Designing a minibinder against a DUF5085 family protein

The binder covers a surface of this DUF5085 family protein built from a strand near the start of the chain, parts of other strands and several loops. The surface offers exposed backbone for hydrogen bonding, hydrophobic side chains and a scattering of polar and charged groups.

Target sequence: MIKQSSLVLLNLLSRKVICRDSSWYEEGEELRRLALESGVYPNGPLVMTAAEVPHEPEFTEYTVYLPVSSPLSVDGDDSPGFLEMLQLRRTLVFRHYEADEPFTHTCQMIEAYAQQHRIILDKPFYHVCLEVNGDVFFDIHAPVKEVTVK

Starting binder, 64 residues: MDELIKEILEEVKKRNPKNAEEIKEALKEVAEEMGVSFVFATPQSAKNFVDSLERIVKREEEEQ

Nothing here is measured in the laboratory: structures and binding effects alike are computed predictions. Every substitution is in the binder, and each trial is built on and compared with the running best, which at first is the starting design.

Trial 1. Problem: With Ser37→Ile + Arg59→Lys, does the binder become less sticky toward the target? Solution: Yes, it is predicted to be less sticky. In the binder's loop, Ser37 hydrogen bonds to target Ser5 and Ser6. Isoleucine keeps only the backbone pairing with Ser6 and rests against target Ser5 and Leu7. In helix 3, lysine preserves the salt bridge to target Glu84. Either the lost hydroxyl or the shorter cationic side chain could be responsible.

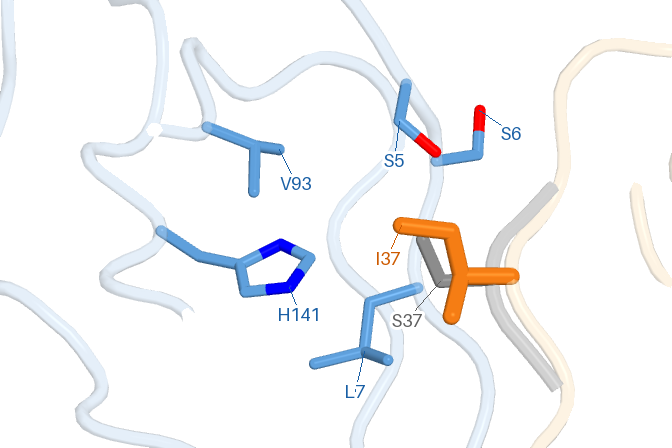
Ser37→Ile beside target Ser5, Ser6, Leu7, Val93 and His141, with the old side chain gray, the new one orange and target residues blue. These views use one predicted model apiece and draw its polar contacts as dashes; only those that persist from model to model count as bonds in the text.

Trial 2. Problem: What does Ile5→Phe do to affinity for the target? Solution: It lowers the predicted affinity. Ile5, in helix 1, lies against target Met85, and the larger ring also reaches target Val8 and Gln87. Binder Val36 and Ile56 gain contacts too. The added contacts do not explain the decline, though the ring may fit awkwardly here.

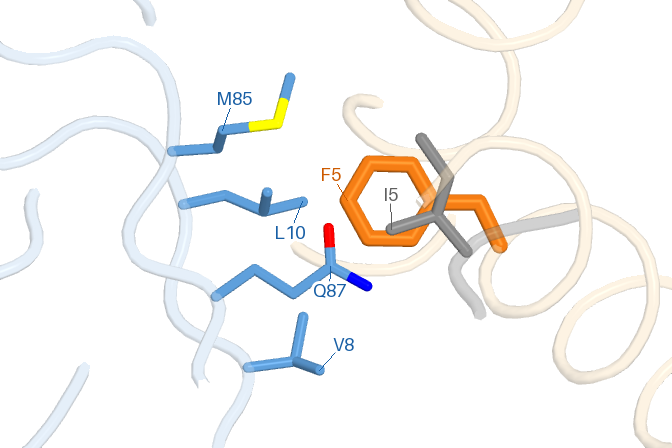
Ile5→Phe with target Val8, Leu10, Met85 and Gln87.

Trial 3. Problem: What is the binding consequence of Asn48→Arg? Solution: Reduced binding is predicted. Asn48, in helix 3, hydrogen bonds to target Asn43. Arginine keeps such a bond and extends to target Ser69. A long, flexible, charged side chain that finds no acidic partner may simply be a costlier way to make the bond a short amide already makes.

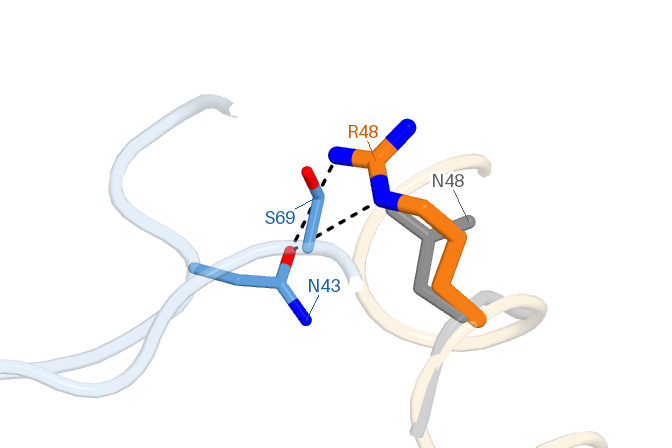
Asn48→Arg with target Asn43 and Ser69.

Trial 4. Problem: How would Glu3→Val change the binder's engagement with the target? Solution: Modelled engagement stays about the same, and the substitution is not kept. This helix 1 position only grazes target Arg89, before and after. Glutamate forms no salt bridge there, which probably explains why its charge is dispensable.

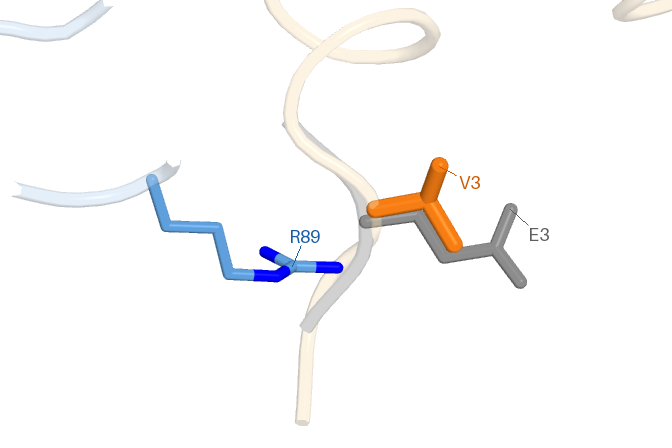
Glu3→Val with target Arg89.

Trial 5. Problem: If Ser52→Val + Leu53→Arg were made, would binding suffer? Solution: Yes, predicted binding suffers badly. In helix 3, Ser52 hydrogen bonds to target Asn11 and Leu53 sits against target Leu10. The variant cannot be placed reliably on the target, so its contacts are unknown. Removing a hydroxyl and putting a charge beside a hydrophobic patch are both plausible causes.

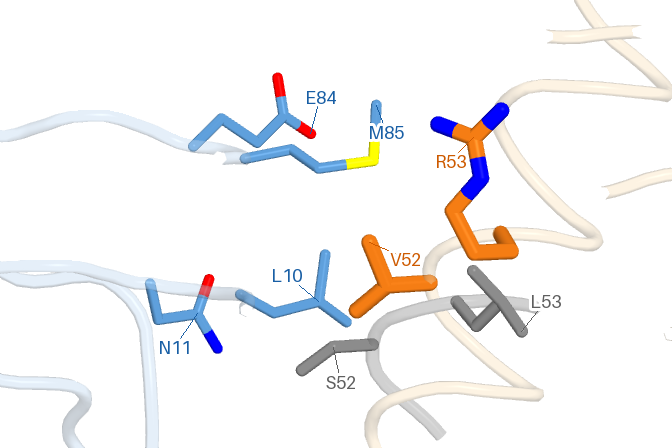
Ser52→Val + Leu53→Arg with target Leu10, Asn11, Glu84 and Met85.

Trial 6. Problem: Does Ser37→Thr make the binder less sticky? Solution: No, it is predicted to be about equally sticky, and the starting design remains the running best. Threonine retains serine's hydrogen bonds to target Ser5 and Ser6, and adds contact with target Leu7 and His141. There appears to be room for the extra methyl group, but no clear reward.

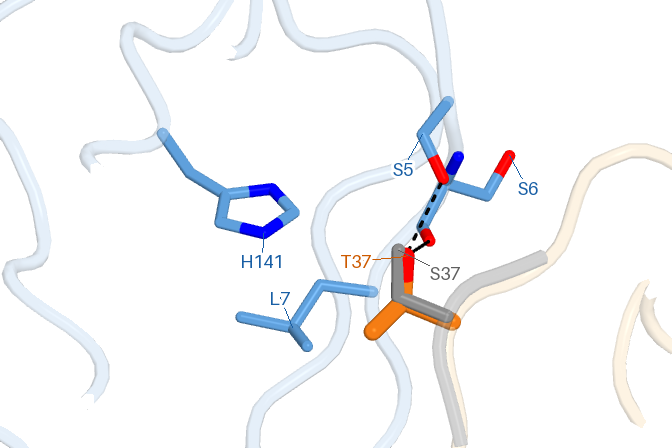
Ser37→Thr with target Ser5, Ser6, Leu7 and His141.

Trial 7. Problem: What does Ile8→Asn + Ser37→Tyr do to affinity? Solution: Predicted affinity is roughly unchanged, and neither substitution is kept. Binder position 8, in helix 1, just brushes target Val8 either way. Tyrosine gives up serine's side-chain bonds but has backbone bonds to target Ser5 and Ser6. It spreads across target Leu7, Val128, Asp139 and His141 and hydrogen bonds to Asp139. The loop seems to tolerate a large residue, although the two substitutions could be offsetting each other.

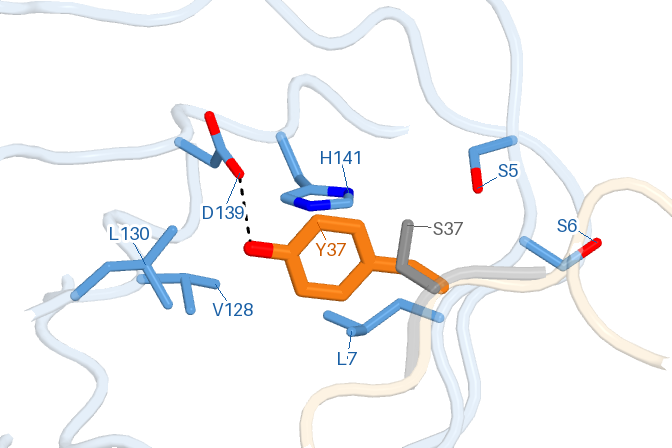
Ser37→Tyr with target Ser5, Ser6, Leu7, Val128, Leu130, Asp139 and His141.

Trial 8. Problem: How would you summarise the effect of Ser52→Thr on binding? Solution: Predicted binding is greatly reduced. Threonine still hydrogen bonds to target Asn11 and now touches target Leu10, so no missing contact accounts for the drop. Its branched side chain may crowd a tight spot, and it generally suits a helix less well than serine does.

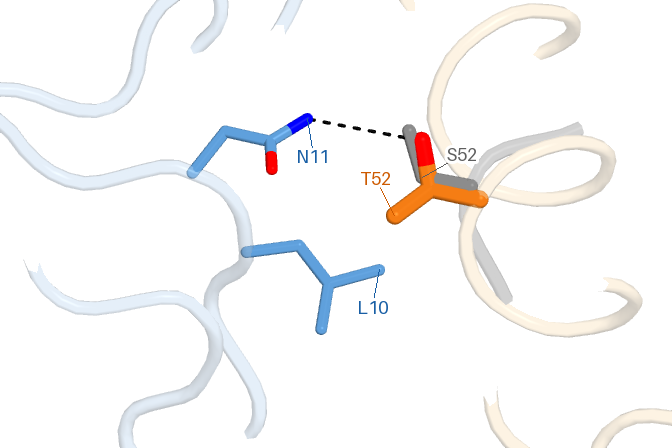
Ser52→Thr with target Leu10 and Asn11.

Trial 9. Problem: How would Gly35→Asp + Ser37→Val change engagement? Solution: It strengthens predicted engagement, and this variant becomes the running best. Loop position 35 loses its backbone bond to target Ser5 but keeps the one to Ser6. Val37 drops serine's side-chain bonds, pairs its backbone with both Ser6 and Val8 of the target, and nestles against target Leu7 and His141. Binder Phe38 now meets target Val8. Valine favors extended backbones and may help the loop lie along the target strand, but neither substitution is tested alone, so the gain belongs to the pair.

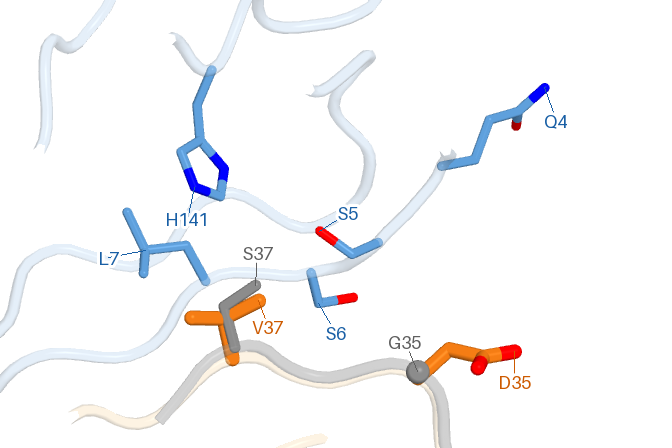
Gly35→Asp + Ser37→Val with target Gln4, Ser5, Ser6, Leu7 and His141.

Trial 10. Problem: Would binding suffer with Glu3→Gln + Arg59→Gln? Solution: Yes, it is expected to suffer. Position 3 remains on the fringe of target Arg89, while neutral Gln59 loses the salt bridge to target Glu84 and scarcely reaches it. Since position 3 tolerates valine in trial 4, the lost charge pair is the likelier cause, though it is not isolated.

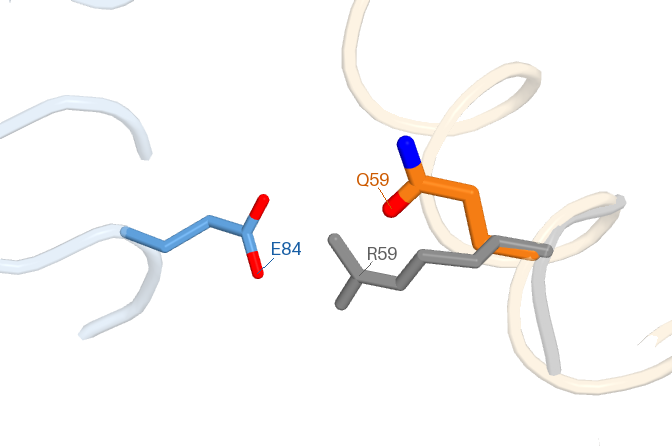
Arg59→Gln with target Glu84.

Trial 11. Problem: With Ser45→Gly, is the binder less sticky? Solution: Yes, in the model it is. Ser45, in helix 3, bonds to target Asn43 through both backbone and side chain, and glycine retains only the backbone bond. The binder also loses the contacts of Asn48 with target Asn43, Val37 with target His141 and Val39 with target Leu130, although Asp35 gains a backbone bond to target Ser5. Such scattered changes suggest that flexible glycine loosens the helix and shifts the fit.

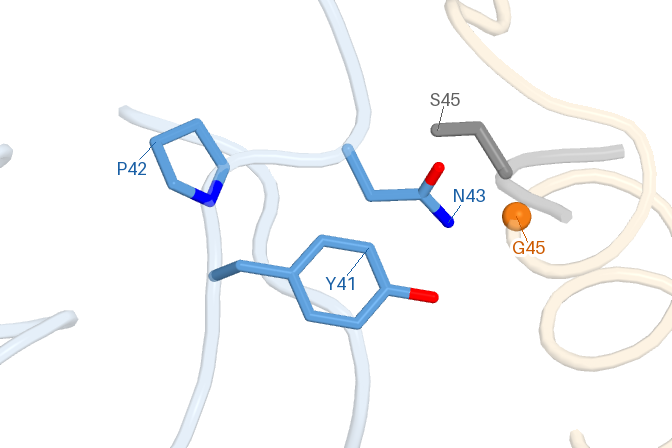
Ser45→Gly with target Tyr41, Pro42 and Asn43.

Trial 12. Problem: What does Phe40→Leu do to affinity? Solution: It raises the predicted affinity, and Leu40 joins Asp35 and Val37 in the running best. Both side chains at this loop position only skim target Asn43, and binder Ser45 actually loses its side-chain bond to that residue. The contacts do not explain the gain; perhaps the smaller leucine lets the loop settle better. The result also suggests that the Ser45 side-chain bond is dispensable.

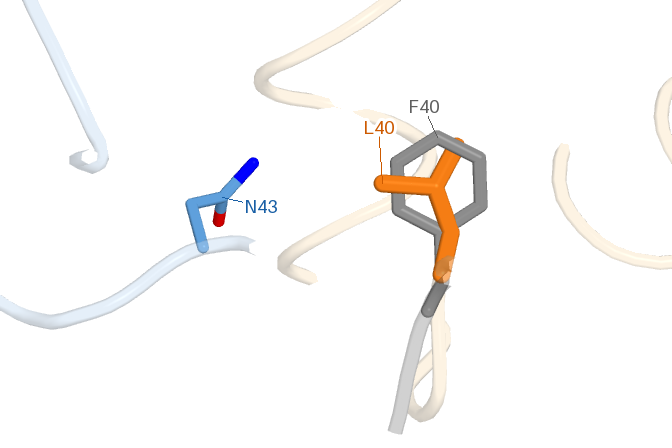
Phe40→Leu with target Asn43.

Trial 13. Problem: What is the consequence of Ser52→Asp for binding? Solution: Sharply reduced binding is predicted. Aspartate keeps a hydrogen bond to target Asn11, but binder Asn48 lets go of target Asn43 and Val37 leaves target His141. Binder Ser45 swaps its backbone bond to Asn43 for a side-chain one, and Asp35 gains a bond to target Ser5. Burying a charge may be costly, but the simplest inference covering valine, threonine and aspartate is that anything larger than serine fits poorly.

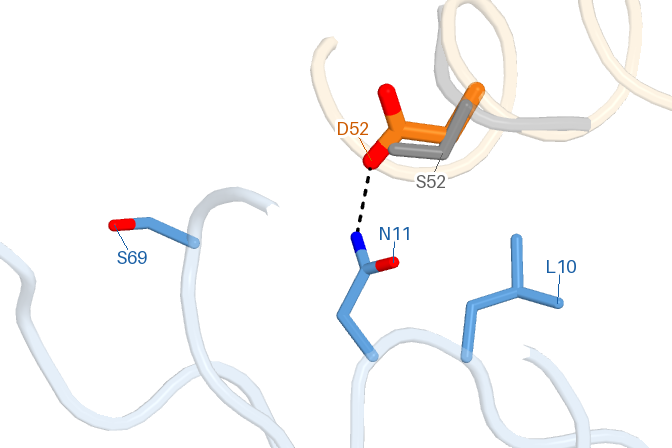
Ser52→Asp with target Leu10, Asn11 and Ser69.

Trial 14. Problem: How would Phe38→Leu alter engagement with the target? Solution: It weakens modelled engagement severely. The loop's Phe38 presses on target Val8, whereas leucine hardly reaches target Val8 and Leu9. Binder Leu4 and Ile5 pick up contact with Val8, and Asp35 bonds to target Ser5, but Val37 loses target His141 and Asn48 loses target Asn43. The aromatic ring probably fills space that leucine cannot, supporting the surrounding interface.

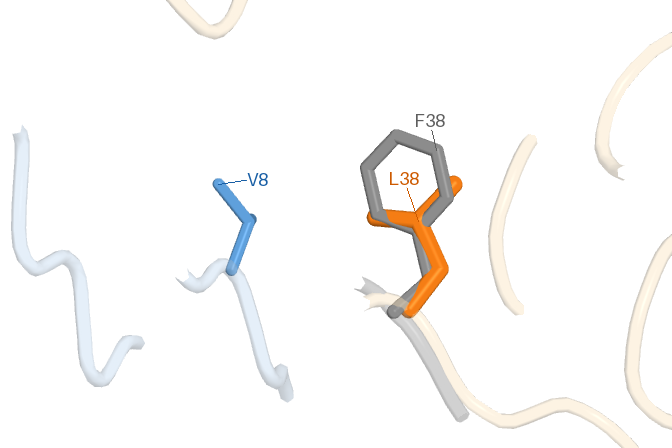
Phe38→Leu with target Val8.

Trial 15. Problem: If Met1→Asp were made, would binding suffer? Solution: No, it is predicted to hold about steady, and the running best is unchanged. Methionine at the binder's tip lies at the edge of target Arg89. Aspartate bonds to it through its backbone, without forming a salt bridge. An exposed bond at a mobile chain end is probably worth little.

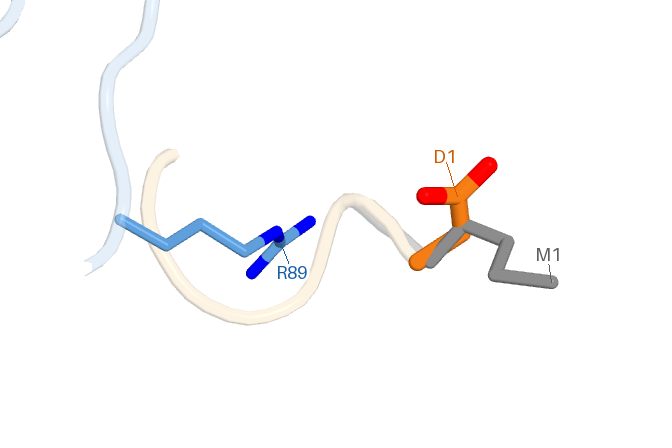
Met1→Asp with target Arg89.

Trial 16. Problem: Does Ile5→Val + Phe38→Leu leave the binder less sticky? Solution: Yes, it is predicted to be plainly less sticky. Val5 keeps isoleucine's contact with target Met85 and adds target Val8, while Leu38 again trades the ring's firm contact with Val8 for a glancing one with Val8 and Leu9. Binder Asp2 and Ile56 gain contacts with target Gln87 and Met85, respectively. The drop is milder than with Phe38→Leu alone, so valine may partly compensate, but neither substitution is kept.

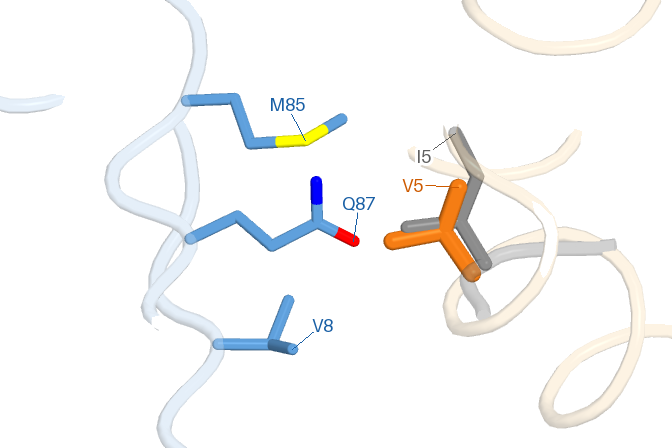
Ile5→Val with target Val8, Met85 and Gln87.

The best design overall comes from trial 12 and carries Gly35→Asp + Ser37→Val + Phe40→Leu. It is predicted to bind better than the starting design, with a confidently modelled interface.

Final binder: MDELIKEILEEVKKRNPKNAEEIKEALKEVAEEMDVVFVLATPQSAKNFVDSLERIVKREEEEQ

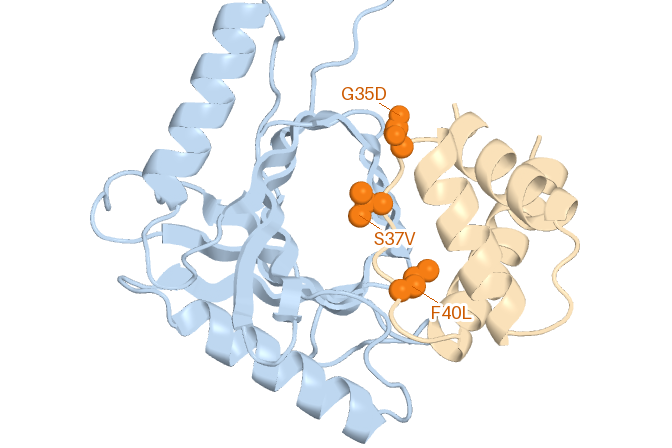
The whole final complex, with the target pale blue, the binder pale orange and the side chains that differ from the start shown as orange spheres.

The predictions favor a binder loop that pairs its backbone with target Ser6 and Val8. Along that loop they favor Asp35 together with Val37, whose compact hydrophobic side chain meets target Leu7 and His141, then aromatic Phe38 over target Val8, and leucine rather than phenylalanine at position 40. Binder Val39 covers target Pro45 and Leu130, though it is never varied.

The final model also places binder Phe49, Leu53 and Ile56 on target Leu10, and binder Leu4 and Ile5 on target Gln87 and Met85. Around these hydrophobic contacts, the predictions favor short polar side chains in helix 3: Ser45 and Asn48 at target Asn43, with Asn48 also reaching target Tyr41, and above all Ser52 at target Asn11. A positive charge at binder position 59, arginine in the best design, appears to suit target Glu84.

The predictions argue against enlarging binder Ser52, shrinking Phe38, introducing glycine at position 45, or placing phenylalanine at 5 or arginine at 48. Binder positions 1 and 3 seem to matter little, and extra contacts alone are a poor guide to predicted binding on this surface.